The target is pyridoxamine 5'-phosphate oxidase from Halobacteria, possibly a single domain of it.

Target sequence: MNVVENTLGVKIDEFLSRRLFCFLAQQSDGGPRLSPLWFLWEEGVLWNVARLSGRSYPERVREYPRSAVAVVDFDPDTGRVEHVGMRGDATLEPYNEARAGRLFERYLGTDRSDWPAMFTELDTDNYRLVAFEPETAVARDQSYPAPTTPK

Starting minibinder: NDDDDDEKLALVIQIALLLQRILQKKGPKKLIKVFKSADGGPINPPDFDDSYFEKFSKDELREIIRKLREYLKK

Predicted complex (target, then binder):
């Protein structure tokens, strides 16, 4: 991965380890599409869990693997604006229960007894992983001083 | 139509950012409460992507945003 610029003050690996959503941008026959998704950053790959039935973005991976991903850490209370934009290629991979489980833990917590059943009782034949491999990344801190609130 | 699609995309992005803020400020247990809302809630998908939100009208998306803002304040 070629890091074109990084003004975050931390490595991109640390930023992508935060519990954020990603925005996957894809080509399609009907023009550009944008999907907000949960992700796992692991081993230099940005992973999504993808349901095959009733979702169109996994099929777009097969047809149009060239993709972009944005991740934004925004807090208007403090004026924090940090983001990473990445360009690369996505592939559709077999479902991996351990990797999907690590992804779900980021958003649902490590106590799996709390998880809604839809996350613990997946029909794995209907699921895949999307593996996004970034070629280039731009990371910027564009934070601004937010108006102070009296304490 | 194009204005309608643009406005709908903006609403979906706002929903995603509100869910992210709930997770950051309140933690996974509060996010789970959003998914388990008894009213059949604005958010009950197994995954989030653009095709999930295509079935919602703009008014339904605005109602989801209103409910998420209420959760964020709690």
């Amino acid at each position: 991965m070629n890091v074109v610029e990084n003004t975050l003050g931390v490595k991109i690996d640390e930023f992508l380890s935060r519990r954020l959503f990603c925005f996957l941008a894809q080509q399609s026959d009907g023009g550009p599409r944008l999907s907000p998704l949960w992700f796992l950053w692991e081993e230099g790959v940005l992973w999504n869990v993808a349901r095959l039935s009733g979702r169109s973005y996994p099929e777009r991976v097969r047809e149009y693997p060239r993709s972009a991903v944005a991740v934004v850490d925004f807090d208007p209370d403090t004026g924090r604006v940090e983001h990473v934009g990445m360009r690369g290629d996505a592939t559709l991979e077999p479902y991996n229960e351990a990797r999907a489980g690590r992804l779900f833990e980021r958003y649902l917590g490590t106590d799996r007894s709390d998880w809604p059943a839809m996350f613990t009782e997946l029909d794995t034949d209907n699921y895949r992983l999307v593996a996004f491999e970034p070629e280039t990344a731009v990371a910027r801190d564009q934070s601004y001083p937010a108006p102070t609130t009296p304490k | 139509n194009d204005d309608d699609d643009d406005e709908k995309l903006a609403l979906v992005i706002q929903i995603a950012l509100l869910l992210q803020r709930i997770l950051q400020k309140k933690g996974p247990k509060k996010l789970i409460k959003v998914f388990k809302s008894a009213d059949g809630g604005p958010i009950n998908p197994p995954d989030f992507d653009d095709s999930y939100f295509e079935k919602f009208s703009k008014d339904e998306l605005r109602e989801i945003i209103r409910k998420l803002r209420e959760y964020l304040k709690k």

All structures and binding outcomes here are computational predictions, and none has been measured.

L19I/L31N/F35L is predicted to be severely damaging. In the starting binder, Leu19 of helix 1 rests against target Phe21, while in helix 2 Leu31 meets target Tyr107 and Phe35 meets target Trp38 and Leu108. The variant cannot be placed reliably on the target. Reshaping, polarizing and shrinking these hydrophobic side chains together probably spoils the fit, and the starting design remains the current lead.

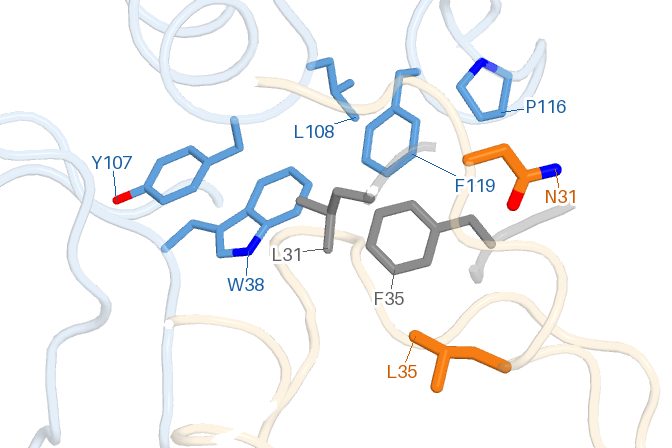
L31N and F35L, overlaid on the earlier pose near target Trp38, Tyr107 and Leu108, with old side chains gray, new ones orange and target residues blue. Dashes in these pictures mark polar contacts in a single prediction; the description keeps to bonds found in a majority of the models.

I13S/L23M/F35Y is predicted to bind far more weakly. Binder Ile13, in helix 1, covers target Phe23 and Leu34, which the small, polar serine hardly reaches. Met23 preserves the leucine's contacts with target Arg19 and Tyr107. Tyr35 keeps target Trp38 but loses Leu108, and binder Leu31 leaves target Tyr107. Poorer hydrophobic packing along both helices is a plausible cause.

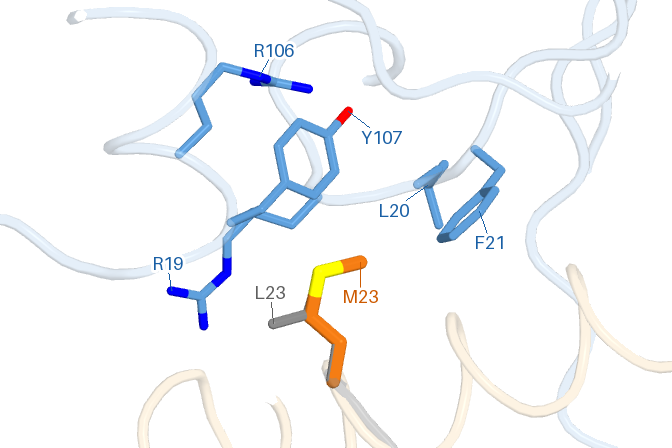
L23M beside target Arg19 and Tyr107.

K29Q, in helix 2, is predicted to be tolerated. The lysine only grazes target Asp114, whereas glutamine hydrogen-bonds to it, and binder Asp49 gains hydrogen bonds to the backbone of target Ser56 and Tyr57. These additions bring no clear benefit, so the substitution is not kept.

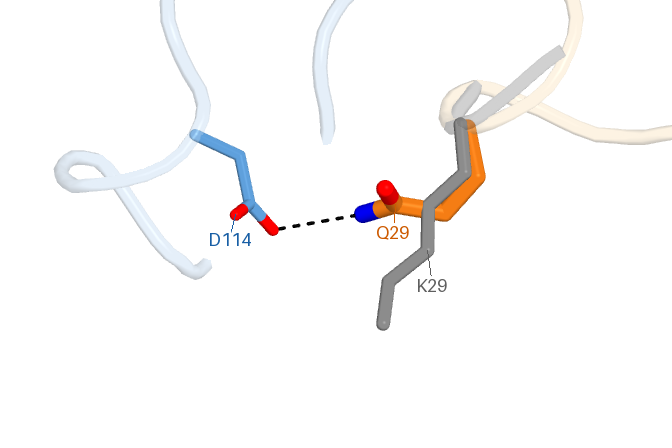
K29Q next to target Asp114.

P46M is predicted to be advantageous. The proline, in the binder's loop after helix 2, only skims target Met118, Phe119 and Tyr127. Methionine, longer and more flexible, nestles among target Val49, Phe104, Phe119, Leu122 and Tyr127. Filling this hydrophobic pocket probably explains the gain, though other contacts shift too: binder Leu31 trades target Tyr107 for Trp38, and binder Asp47 loses its salt bridge to target Arg55. This variant becomes the current lead.

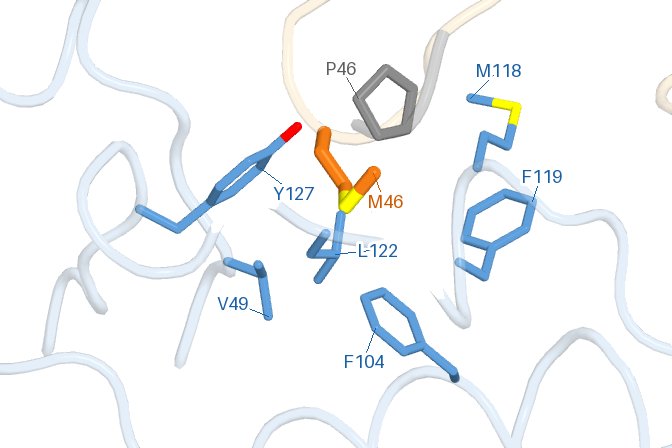
P46M among target Val49, Phe104, Phe119, Leu122 and Tyr127, with the old binder overlaid on the new pose.

D47E leaves predicted binding essentially unchanged. In the current lead, this loop aspartate lies against target Arg51 and forms a salt bridge with it. Glutamate carries the same charge on a longer arm and does the same job. Asp47 stays.

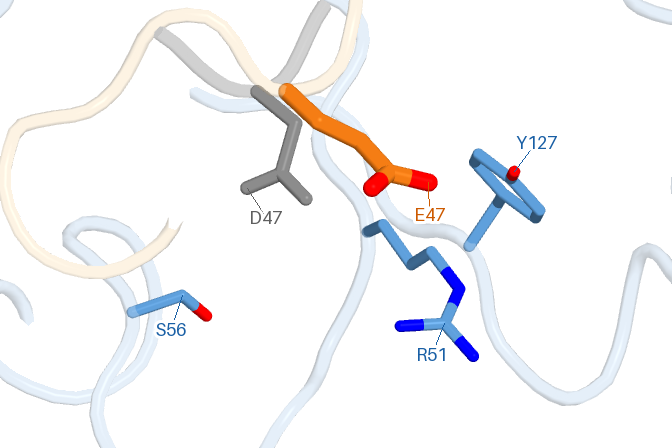
D47E beside target Arg51.

For L9A/I13E/E54D, the prediction is much weaker binding. Shortening binder Leu9 in helix 1 removes its contact with target Leu34. Glu13 puts a charge where isoleucine met target Phe23, and makes only marginal contact. In the loop, Asp54 fails to keep the glutamate's salt bridge to target Arg55. Any of these losses could contribute.

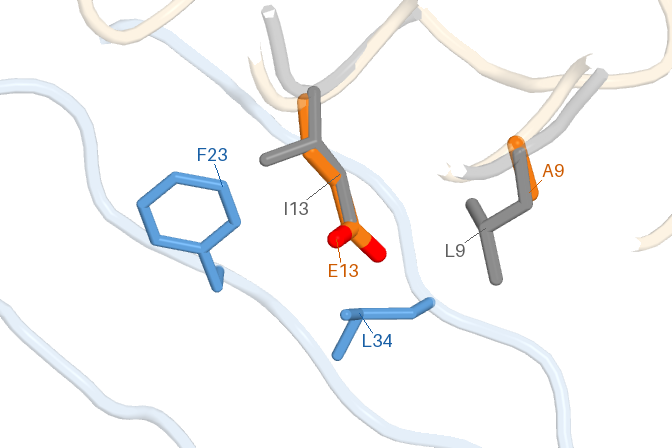
L9A and I13E near target Phe23 and Leu34.

D39N is predicted to be neutral and is not adopted. Neither aspartate nor asparagine at this loop position engages the target consistently, which may be why the charge matters little. Elsewhere, binder Pro28 gains contact with target Gly109 and binder Phe35 loses target Pro116.

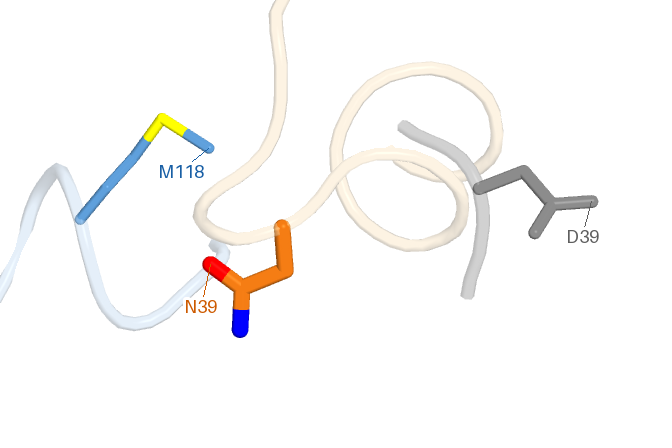
D39N and target Met118, with the old binder overlaid on the new pose.

P28Q/K36I/D50N is predicted to be strongly damaging. In helix 2, Gln28 expands on the proline's contact with target Leu108, adding hydrogen bonds to the backbone of target Glu105 and Arg106. However, Ile36 loses the lysine's hydrogen bond to the target Asp114 backbone and its contact with target Pro116. In the loop, uncharged Asn50 gives up the salt bridge to target Arg33. The losses seem to outweigh the new bonds.

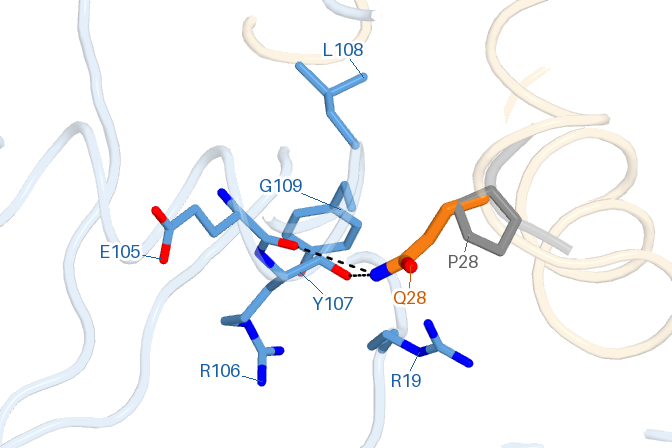
P28Q with target Glu105, Arg106, Tyr107, Leu108 and Gly109.

Q20Y/R21F/M46S is expected to bind far more weakly, and no dependable bound arrangement emerges. In the current lead, Gln20 of helix 1 hydrogen-bonds to the backbone of target Phe21 and Val72, and binder Arg21 pairs with target Asp75 and Asp77. Tyrosine lacks the amide, phenylalanine lacks the charge, and serine is too small to fill the pocket around binder Met46. Their separate costs are unknown.

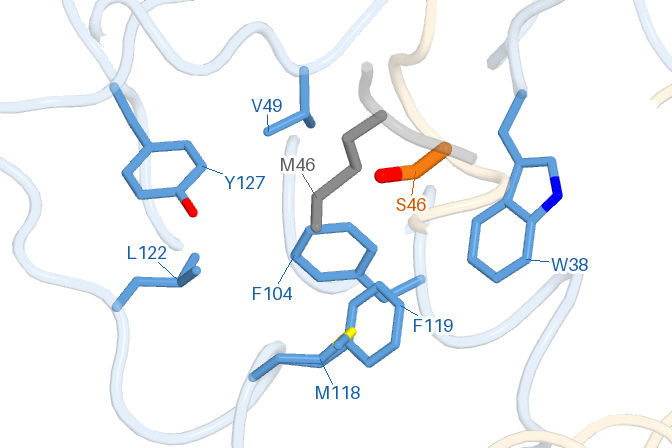
M46S amid target Val49, Phe104, Phe119, Leu122 and Tyr127.

Q24R, in helix 1, is predicted to be tolerated. The glutamine's hydrogen bond to target Asp73 becomes a salt bridge, but the new positive charge also sits near target Arg80. Attraction and repulsion may roughly cancel, and the current lead keeps Gln24.

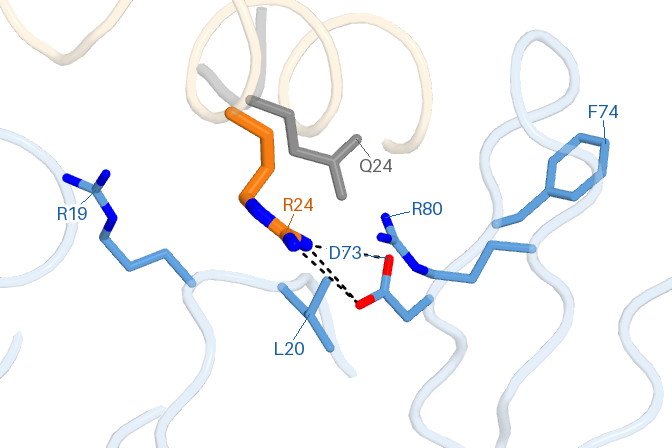
Q24R near target Asp73 and Arg80.

A large loss of predicted binding follows Q24Y/P45M/M46K. Tyr24 drops the hydrogen bond to target Asp73. In the loop, Met45 touches target Met118 in place of the proline's partners, target Trp38 and Phe119. Lys46 no longer occupies the hydrophobic pocket, probably because burying a charge there is costly. Its length resembles methionine's, but its chemistry is very different.

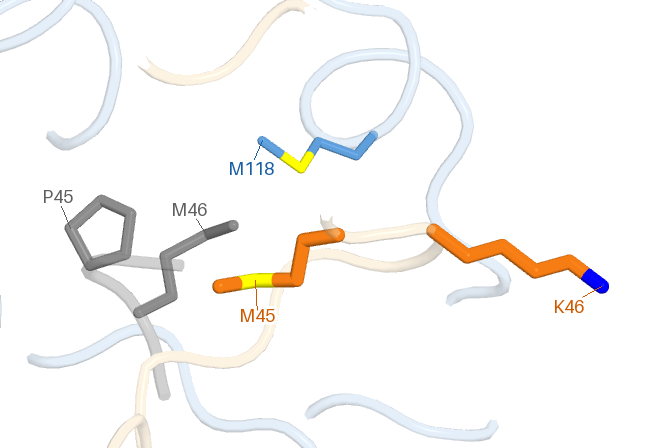
P45M and M46K near target Met118, with the old binder overlaid on the new pose.

R21E/Q24N/S51A is predicted to bind about as tightly as the current lead and is not carried forward. Glu21 loses the salt bridges to target Asp75 and Asp77, Asn24 loses the hydrogen bond to target Asp73, and binder Gln20 releases the target Val72 backbone. Loop position 51 makes little contact as serine or alanine. These polar links appear dispensable, perhaps because water can replace them, so the charge lost with R21F is unlikely to explain that earlier result alone.

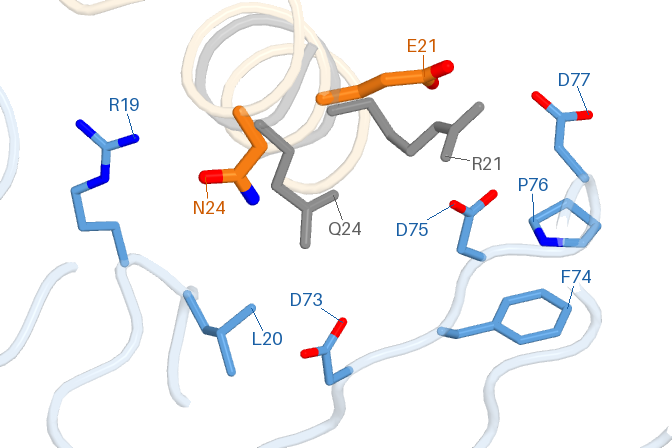
R21E and Q24N near target Asp73, Asp75 and Asp77.

L23R/Q24G/D47N is predicted to be heavily damaging. Binder Arg23 abandons the leucine's contacts with target Arg19 and Tyr107 and brings a positive charge close to target Arg80. Gly24 swaps the bond to target Asp73 for a backbone hydrogen bond to target Arg19, and glycine tends to destabilize helices. Asn47 loses the salt bridge to target Arg51. Repulsion, a looser helix and lost charge pairing could all play a part.

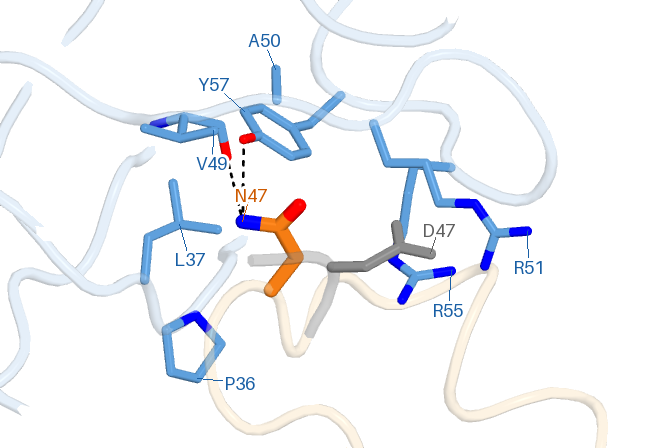
D47N near target Leu37, Val49, Arg51 and Tyr57.

With R21Y/L31K/P45S, predicted binding is far weaker, and the binder finds no convincing position. In the current lead, binder Leu31 and Pro45 both lean on target Trp38, and Pro45 also meets target Phe119. Lysine and serine are poor partners for these rings. Since position 21 tolerated losing its salt bridges, the hydrophobic losses are the likelier cause, though the tyrosine's bulk cannot be excluded.

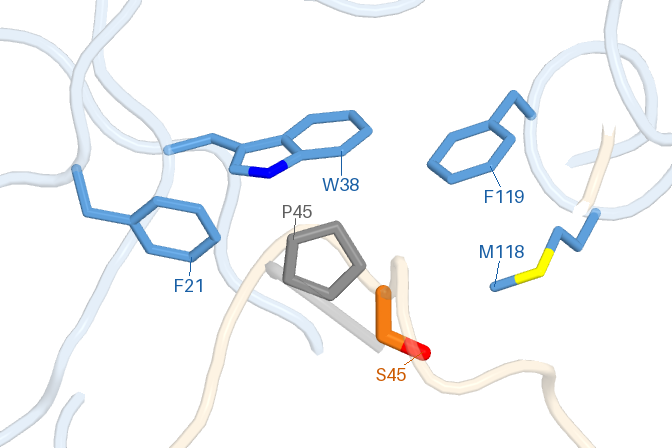
P45S near target Trp38 and Phe119.

P28A/I43T/D50I is predicted to bind much more weakly. Ala28 retains contact with target Leu108, and Thr43 loses only a glancing touch on target Met118. Ile50 reaches target Pro36 but forfeits the salt bridge to target Arg33. Binder Pro45 and Met46 also lose target Phe119 and Leu122, respectively, suggesting a less well seated loop.

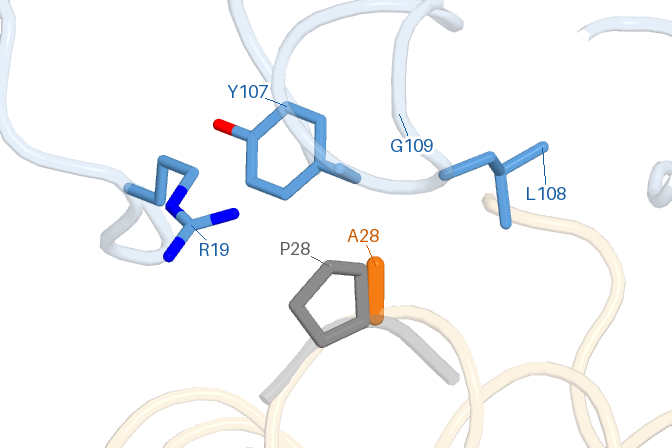
P28A beside target Tyr107, Leu108 and Gly109.

G41I/P42G/D47E is predicted to bind more tightly and becomes the current lead. Loop positions 41 and 42 make no lasting target contact before or after, and Glu47 now only brushes target Arg51, without the salt bridge. Binder Asp50 gains a backbone hydrogen bond to target Ser35, while binder Ala16 shifts from target Pro36 to Phe23. The contacts do not readily explain the gain. D47E alone was neutral, so altered loop shape or flexibility is one possibility.

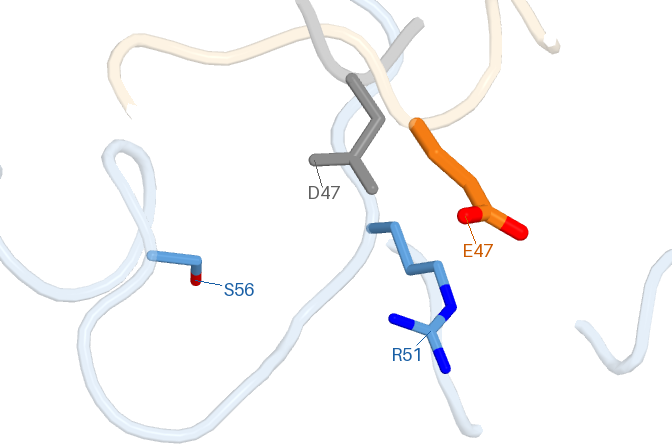
D47E near target Arg51 and Ser56.

I13F is predicted to be tolerated, without displacing the current lead. Phenylalanine lies against target Phe23 much as isoleucine does. Together with the serine and glutamate variants, this suggests that position 13 needs hydrophobic bulk more than one exact shape.

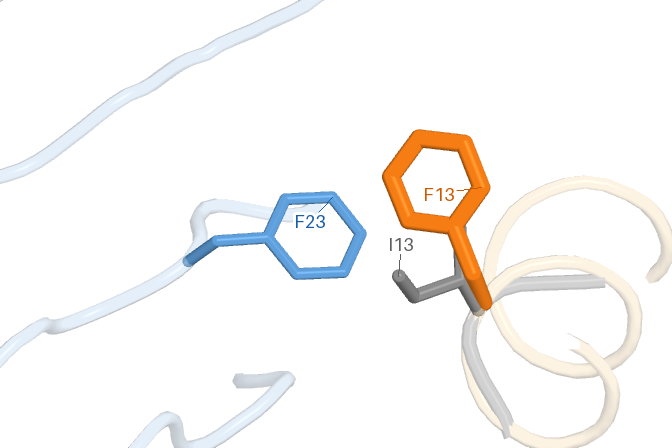
I13F against target Phe23.

L17Q/Q24P/K36A is predicted to be severely damaging, leaving no trustworthy model of the complex. Glutamine makes position 17 polar where leucine met target Phe23. Proline removes the hydrogen bond to target Asp73 and may distort helix 1. Alanine is too short for the lysine's contacts with target Asp114 and Pro116. No single substitution can be assigned the blame.

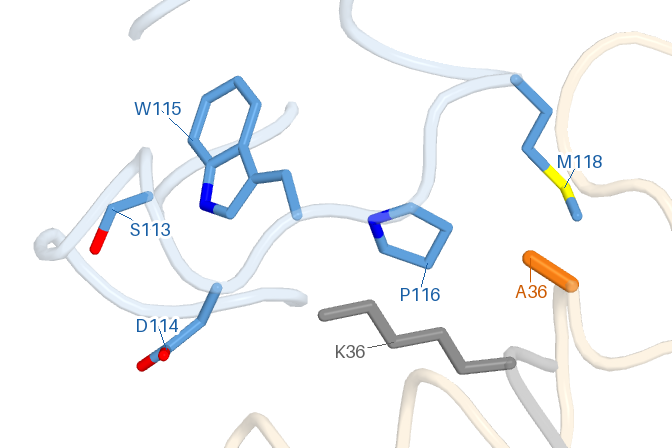
K36A near target Asp114 and Pro116, with the variant overlaid on the earlier pose.

The best design overall carries G41I/P42G/P46M/D47E. It is predicted to bind far more tightly than the starting binder, through a confidently modelled interface.

Final sequence: NDDDDDEKLALVIQIALLLQRILQKKGPKKLIKVFKSADGIGINPMEFDDSYFEKFSKDELREIIRKLREYLKK

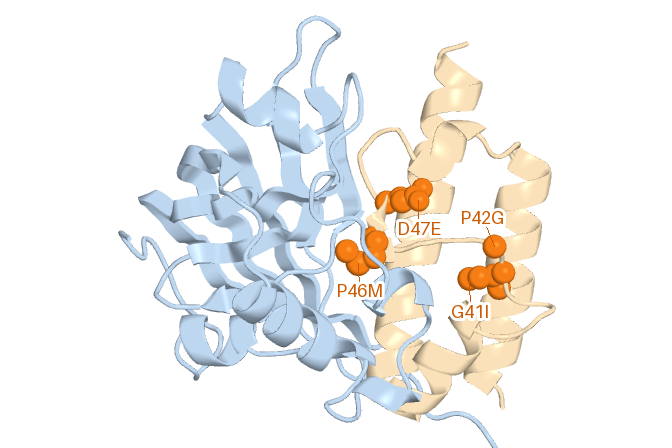
The final complex, with the target pale blue, the binder pale orange and side chains that differ from the start as orange spheres.

For this target, the predictions most clearly favor a long, uncharged hydrophobic side chain such as methionine at binder position 46, filling the pocket of target Val49, Phe104, Phe119, Leu122 and Tyr127. They also favor nonpolar cover for the target's other aromatic rings: binder Ile13 or Phe13, Ala16, Leu17 and Leu19 over target Phe21 and Phe23; binder Leu23 by target Tyr107; and binder Phe35 and Pro45 against target Trp38.

The polar contacts that appear worth keeping are binder Gln20 to the target Phe21 backbone, binder Lys36 to the target Asp114 backbone, and binder Asp50 to target Arg33, although these were only ever changed alongside other positions. Binder positions 21, 24, 29, 39 and 51 accept at least some substitutions, and extra polar bonds at 24 or 29 bring no predicted gain.

The predictions argue against small polar or charged residues at the hydrophobic contacts, a positive charge at binder position 23, and proline or glycine at position 24 in helix 1. These cautions come from combined substitutions, so they are less certain than the case for Met46.